# Substitutions in a nanobody against a HigB family toxin

The target was a type II toxin-antitoxin system HigB family toxin from a Verrucomicrobiota bacterium.

Target sequence: MRIIKEKFLRDSAEQYPKAAKYLAAWVKTVRSAAWRNLTEVRAAYPSADMVQAASKKPVIVFNVCGNTYRLIVAMHFNRQTAYTLRFLTHAEYTKDTWKDEL

Starting nanobody, numbered sequentially along the chain: EVKLVESGGGLVQPGGSLRLSCAASGSISSFELIGWYRQTPGKQRDLVADIDSDGEIYYGDSVKGRFTISRDNTKNTVYLQMNSLKPEDTAVYYCYGYSSRINEYWGQGTQVTVSS

Folding the sequences together gives this model.
Amino acid sequence: MRIIKEKFLRDSAEQYPKAAKYLAAWVKTVRSAAWRNLTEVRAAYPSADMVQAASKKPVIVFNVCGNTYRLIVAMHFNRQTAYTLRFLTHAEYTKDTWKDEL
Amino acid sequence: EVKLVESGGGLVQPGGSLRLSCAASGSISSFELIGWYRQTPGKQRDLVADIDSDGEIYYGDSVKGRFTISRDNTKNTVYLQMNSLKPEDTAVYYCYGYSSRINEYWGQGTQVTVSS
């Protein structure tokens, strides 16, 4: 799958060094993947969850470093593209304000 | 609501050039991605070229080196310069935008015909 705004992940890894190894592996995995649905995503990332934003559009939430961080991605399986939207601490994620922005 | 309007399509001979324009009714700086798809009858829309909000550009393999995408944020316009056109480039060209609010936008399309 093609990753849009991949620079966003490099910037996130610079800001949160504990996540750098996970994000590098995530990029490698997603670039080589041809996922068709959430079930296939969960085969690689069992804790991945689909959440609806305020726009009613679905996003996929990845747990990073256990529950320390969350990576928010919009995946379009029909176009084989992944949009990197947010990288949040647990505290930021639980506030739910990111849903109103999407 | 942002609207995308294509222009610049037409009939051109093989080896010729065309420049497509896509004008947005709102700010194109709100797009995470903006670019061009093309479609021939009976086939899915193929990615031609796009540019993200960081300025990273992608070209489809069949157009790389012949087509150039650019954007002008002050005019809310994205351009596709098409050089060395081939009959295989004949298609309807669609402007496509993906916003930071997870909205997809499609133009109505402009026909490009490459024929002698």

All structures and binding outcomes here were computed predictions, not measurements.

Design 1. The E104V substitution was predicted to hurt binding severely. In the starting nanobody, which served as the first template, Glu104 of CDR3 formed a salt bridge with target Arg79. With valine there, the binder could no longer be placed reliably on the target. A short, uncharged side chain cannot pair with arginine, so the missing charge was a likely cause. The template was kept.

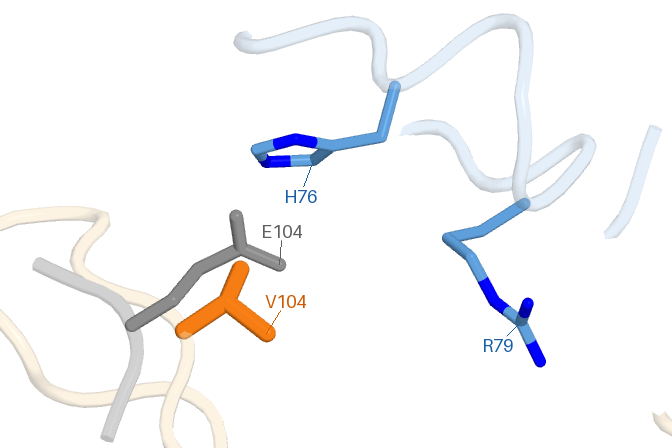
E104V near target His76 and Arg79, with the old side chain in gray, the new one in orange and target residues in blue. Dashes in these pictures mark polar contacts in a single prediction; the discussion ignores those that don't recur across predictions.

Design 2. Modeling suggested that, upon Y96S, the binder lost much of its affinity for the target. Tyr96 of CDR3 had only grazed target Arg79 and Tyr83, yet the serine variant gave no trustworthy complex. Such light contact did not explain the loss, although the large ring may have supported neighboring binder side chains. Tyr96 stayed.

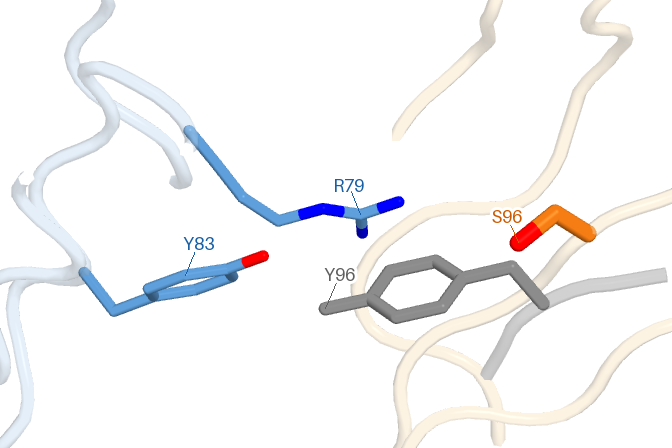
Y96S, shown with target Arg79 and Tyr83.

Design 3. Adding S53G to the binder was expected to make binding tighter. Ser53 of CDR2 had hydrogen-bonded to target Lys5, which glycine hardly reached. Elsewhere, binder Glu32 gained packing against target Lys5, Tyr83 and Leu85. Binder Asp54 lost its salt bridge to Lys5, and binder Tyr37 and Ile102 drew away from target Arg79 and Leu102, respectively. Glycine permits backbone angles that serine disfavors, which may have let the loops settle better overall. This design became the template.

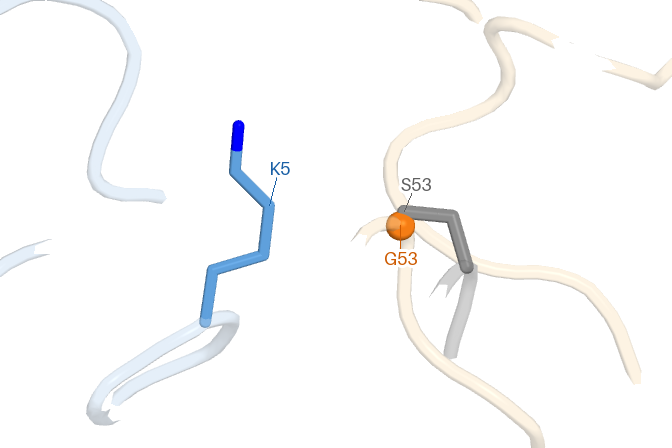
S53G beside target Lys5.

Design 4. The Y98D substitution hurt predicted binding badly. Tyr98 of CDR3 had hydrogen-bonded to target His76 and rested against both His76 and Tyr83. Aspartate left no dependable binding mode, probably because it removed the broad ring and put a charge where burial would be costly. It was not carried forward.

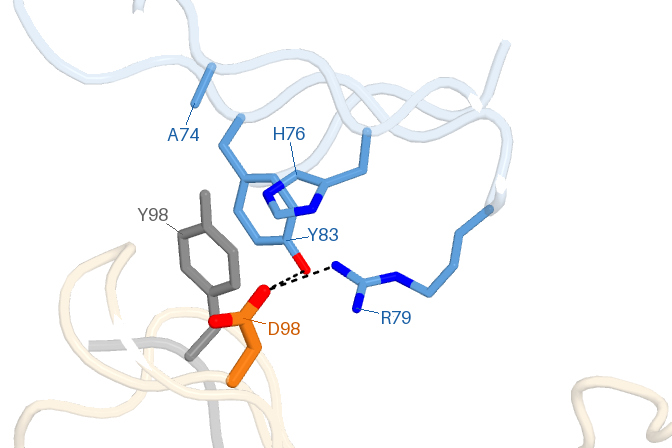
Y98D with target Ala74, His76, Arg79 and Tyr83.

Design 5. Modeling suggested that, upon Y98M, the binder lost a great deal of affinity. Methionine is large and nonpolar, but it has neither the flat ring that lay against target His76 and Tyr83 nor a hydroxyl for hydrogen bonding. The complex became uncertain, implying that hydrophobic bulk alone was insufficient in this template. Tyr98 was retained.

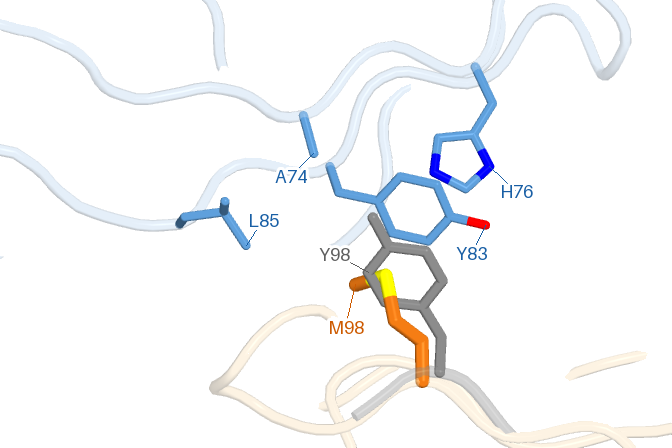
Y98M with target Ala74, His76, Tyr83 and Leu85.

Design 6. Adding L33R was expected to make binding far weaker. Leu33 of CDR1 had sat on a hydrophobic patch formed by target Ile4 and Tyr83, and no convincing arrangement emerged with arginine. A long, positive side chain probably suited that patch poorly, especially with target Arg2 nearby. The substitution was dropped.

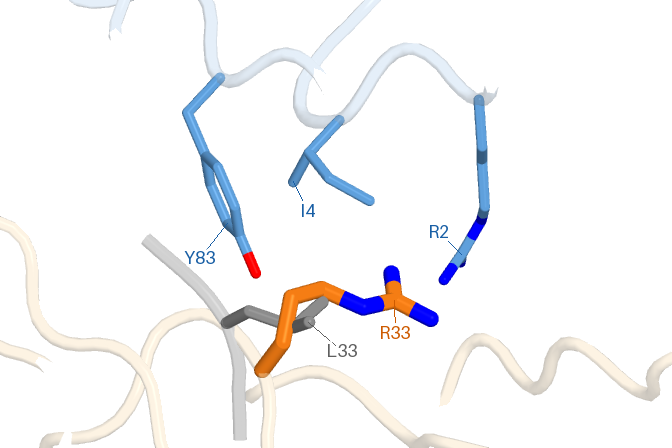
L33R near target Arg2, Ile4 and Tyr83.

Design 7. The R101L substitution was predicted to hurt binding. Arg101 of CDR3 had made glancing contact with target Ser55, Lys57, Glu101 and Leu102, whereas leucine packed against target Leu102. That packing apparently did not repay the loss of a positive, hydrogen-bonding group near the target's acidic C-terminal end. Arg101 stayed in the template.

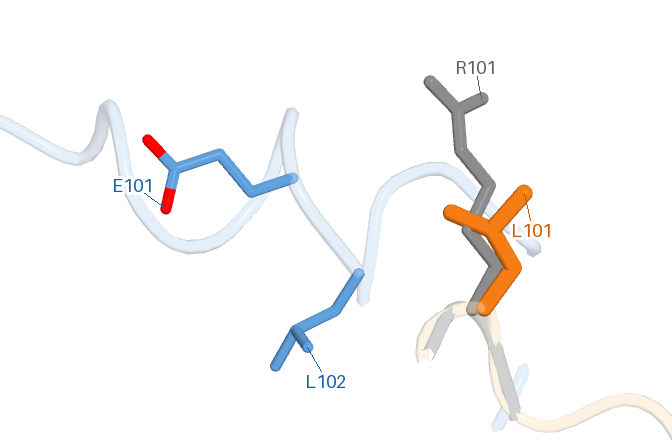
R101L beside target Glu101 and Leu102.

Design 8. Modeling suggested that, upon Y98N, affinity fell sharply. Asparagine can form hydrogen bonds without aspartate's charge, but it too left the binder without a reliable placement. Charge alone therefore seemed unlikely to explain design 4, since both short side chains gave up the ring that had covered target His76 and Tyr83. The template was unchanged.

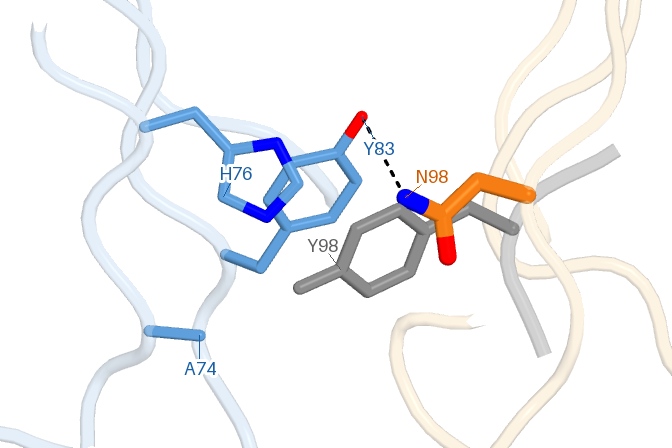
Y98N with target Ala74, His76 and Tyr83.

Design 9. Adding Y98R was expected to make binding much weaker. Arginine has reach and a planar end that can stack on aromatic rings, but no credible complex was obtained. The surface around target His76 and Tyr83 appeared to prefer a rigid, neutral ring to a flexible cation, and Tyr98 was again kept.

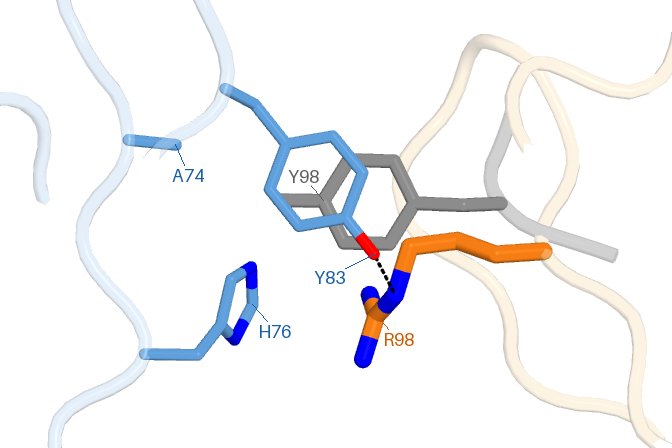
Y98R with target Ala74, His76 and Tyr83.

Design 10. The Y58W substitution was about neutral for predicted binding. Tyr58 of CDR2 had lain against target Arg2, and tryptophan did the same, consistent with either ring offering a face to arginine. A hydrogen bond from binder Tyr96 to target Tyr83, present in the template, disappeared. The larger ring brought no clear benefit and was not adopted.

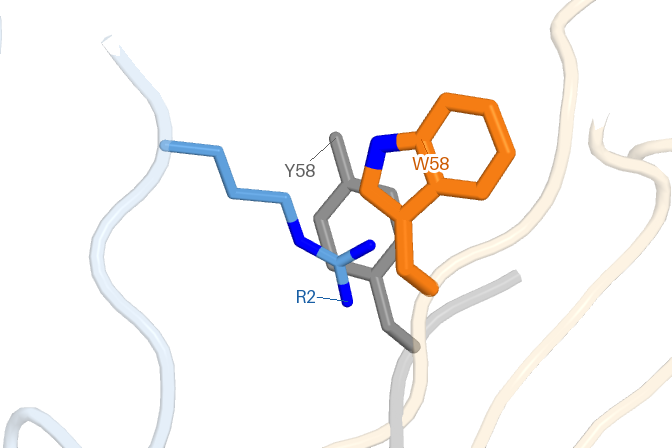
Y58W beside target Arg2.

Design 11. Modeling suggested that, upon Y58F, the binder retained its affinity. Phenylalanine still contacted target Arg2, so the tyrosine hydroxyl seemed dispensable. Binder Arg101 gained a hydrogen bond to the backbone of target Asp100, while binder Tyr96 again lost its bond to target Tyr83. The aromatic residues appeared interchangeable here, and the template kept Tyr58.

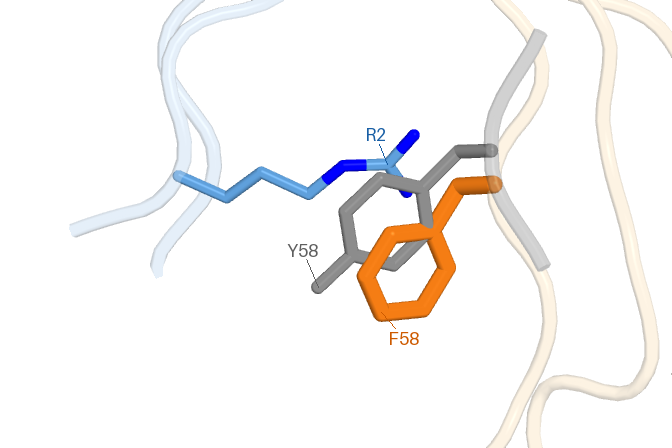
Y58F beside target Arg2.

Design 12. Adding E32I was expected to make binding tighter. Glu32 of CDR1 had formed a salt bridge with target Lys5 while packing against Lys5, Tyr83 and Leu85. Isoleucine kept the Tyr83 contact, and binder Asp54 regained its salt bridge to Lys5 while losing a hydrogen bond to the backbone of target Phe8. Binder Arg101 also gained a hydrogen bond to the backbone of target Glu101. A nonpolar residue plausibly suited the Tyr83 surface better, with Asp54 available to pair with the lysine. The template now carried E32I/S53G.

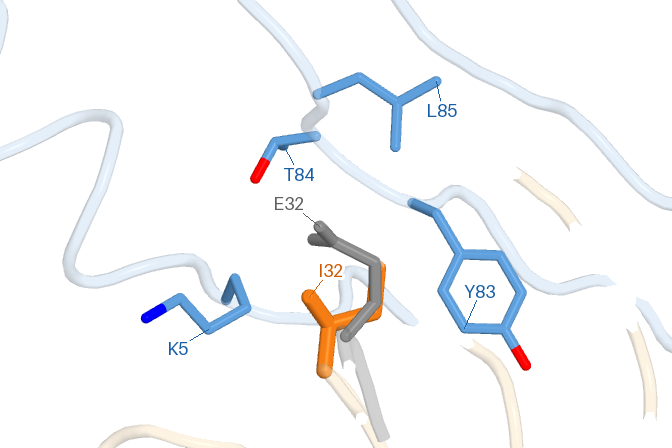
E32I with target Lys5, Tyr83, Thr84 and Leu85.

Design 13. The I102L substitution was predicted to help binding. In CDR3, binder Ile102 had packed against target Lys57, Leu85 and Leu102, with its backbone hydrogen-bonded to Lys57. Leucine preserved all of this except the contact with target Leu102. The contacts did not explain the gain, though moving the side-chain branch away from the backbone may have eased the fit. The template became E32I/S53G/I102L.

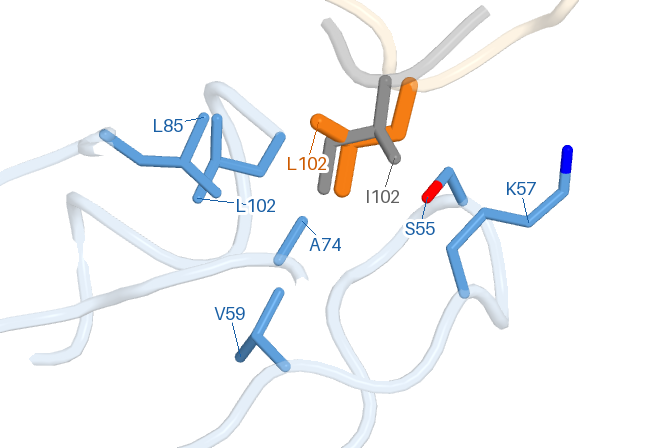
Binder I102L among target Ser55, Lys57, Val59, Ala74, Leu85 and Leu102.

Design 14. Modeling suggested that, upon E104D, affinity stayed about the same. The shorter aspartate gave up glutamate's packing against target His76 but maintained the salt bridge with target Arg79. Taken with the valine in design 1, this suggested that negative charge mattered more than length. Glu104 remained in the template.

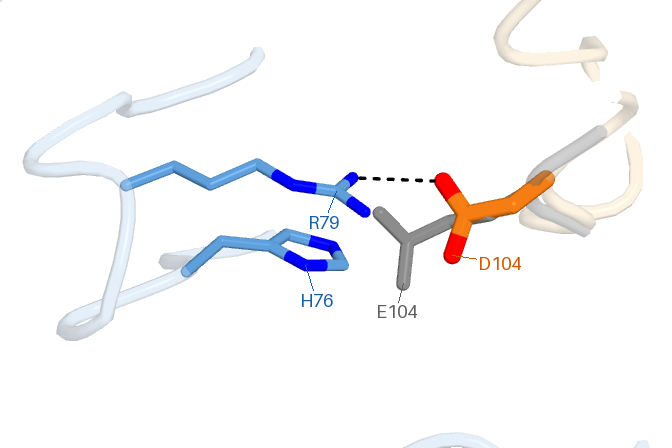
E104D near target His76 and Arg79.

Design 15. Adding S100N was expected to make no real difference to binding. Ser100 of CDR3 only brushed target Glu101 and Leu102, and asparagine did likewise. Exchanging small polar residues at the rim of the interface apparently mattered little, and serine was kept.

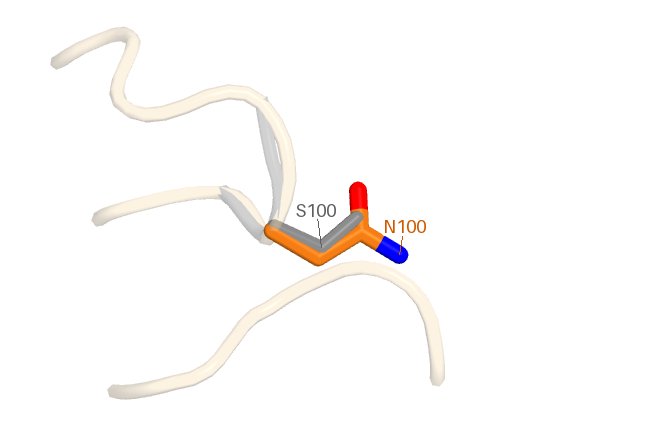
S100N, with no target residue close enough to be drawn.

Design 16. The L33V substitution was computed to be roughly neutral for binding. Valine stayed against target Ile4 but lacked leucine's contact with target Tyr83. Given the result with arginine in design 6, nonpolar character seemed more important at this position than full reach across the patch. The template kept Leu33.

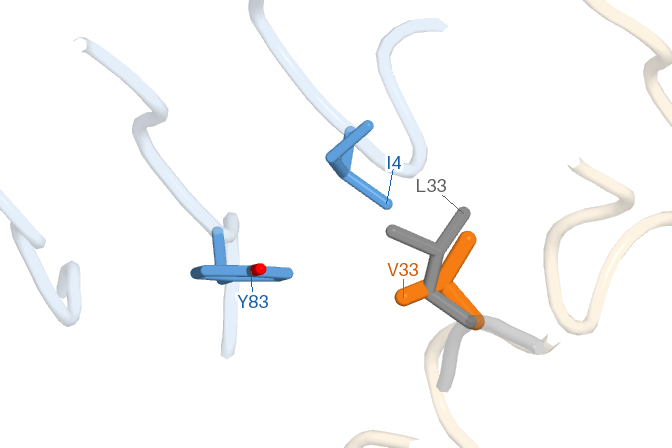
L33V beside target Ile4 and Tyr83.

Design 17. Modeling suggested that, upon Y98M in the current template, the binder lost affinity. Methionine packed against target Tyr83 but lost both the hydrogen bond and the packing with target His76. Binder Leu102 gained contact with target Ala74, while binder Leu33 came away from Tyr83. The penalty was milder than in design 5, perhaps because E32I/I102L together steadied the rest of the interface. Tyr98 stayed.

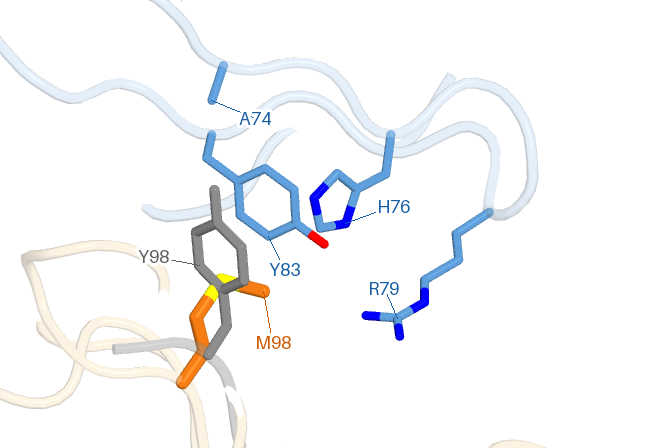
Y98M with target Ala74, His76, Arg79 and Tyr83.

Design 18. Adding E56D was expected to leave binding about the same. Glu56 of CDR2 had formed a salt bridge with target Arg10, whereas the shorter aspartate made no lasting contact. This ion pair apparently contributed little, as often happens when water can compete for both charges. The substitution was not adopted.

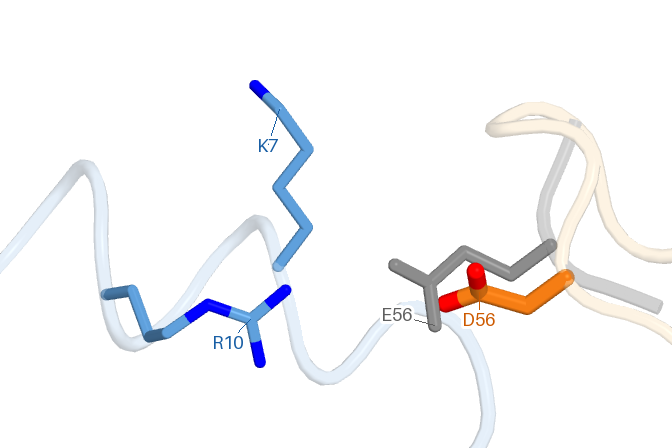
E56D near target Lys7 and Arg10.

Design 19. The N103R substitution was predicted to be about neutral for binding. Asn103 of CDR3 had hydrogen-bonded to target Lys57, while arginine found no consistent partner on the target. The bond seemed dispensable, and the flexible arginine may have avoided the like-charged lysine by turning toward solvent. The template was unchanged.

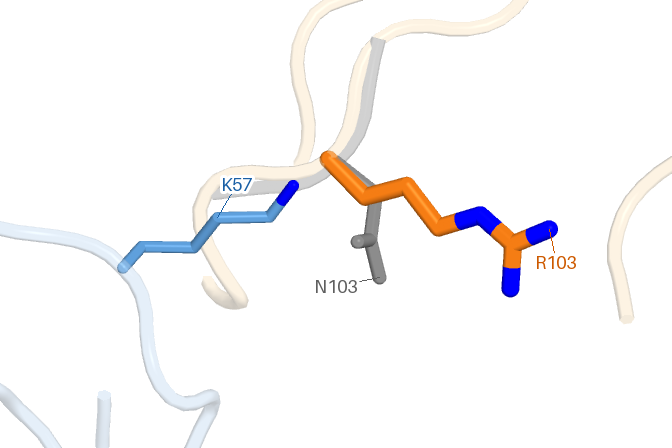
N103R beside target Lys57.

The best design overall was design 13, carrying E32I/S53G/I102L. Its predicted binding was far better than that of the starting nanobody, and its interface was modeled with confidence.

Final sequence: EVKLVESGGGLVQPGGSLRLSCAASGSISSFILIGWYRQTPGKQRDLVADIDGDGEIYYGDSVKGRFTISRDNTKNTVYLQMNSLKPEDTAVYYCYGYSSRLNEYWGQGTQVTVSS

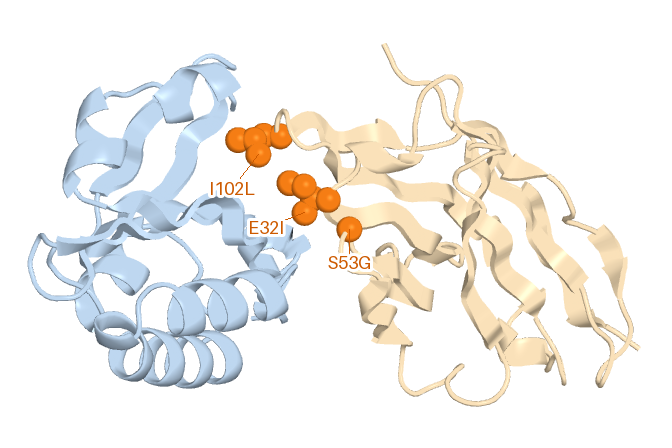
The final complex, with the target in pale blue, the binder in pale orange and the side chains that differ from the start as orange spheres.

The predictions favored a binder that covered the target's strand residues Ile4, His76, Tyr83 and Leu85 with aromatic and aliphatic side chains. On the binder, this meant tyrosine at 98, which outperformed every replacement tried, along with tyrosine at 96, isoleucine at 32, leucine or valine at 33 and leucine at 102. Glycine was preferred to serine at 53, possibly for its backbone freedom.

Around that center, the predictions favored complementary charge. Binder position 104 called for an acid, of either length, facing target Arg79. Arginine was preferred to leucine at 101, where it hydrogen-bonded to the backbone of target Asp100 and Glu101. Any of the aromatic residues tried at 58 served against target Arg2. In the final model, binder Asp50 paired with Arg2, and binder Asp52 and Asp54 engaged target Lys5, although these aspartates were never substituted and their importance remained untested. Binder positions 56, 100 and 103 tolerated the substitutions tried.

The changes to avoid in the binder, according to the predictions, were removing the ring at 96 or 98, putting a positive charge at 33, and exchanging the charged residue at 101 or 104 for a hydrophobic one.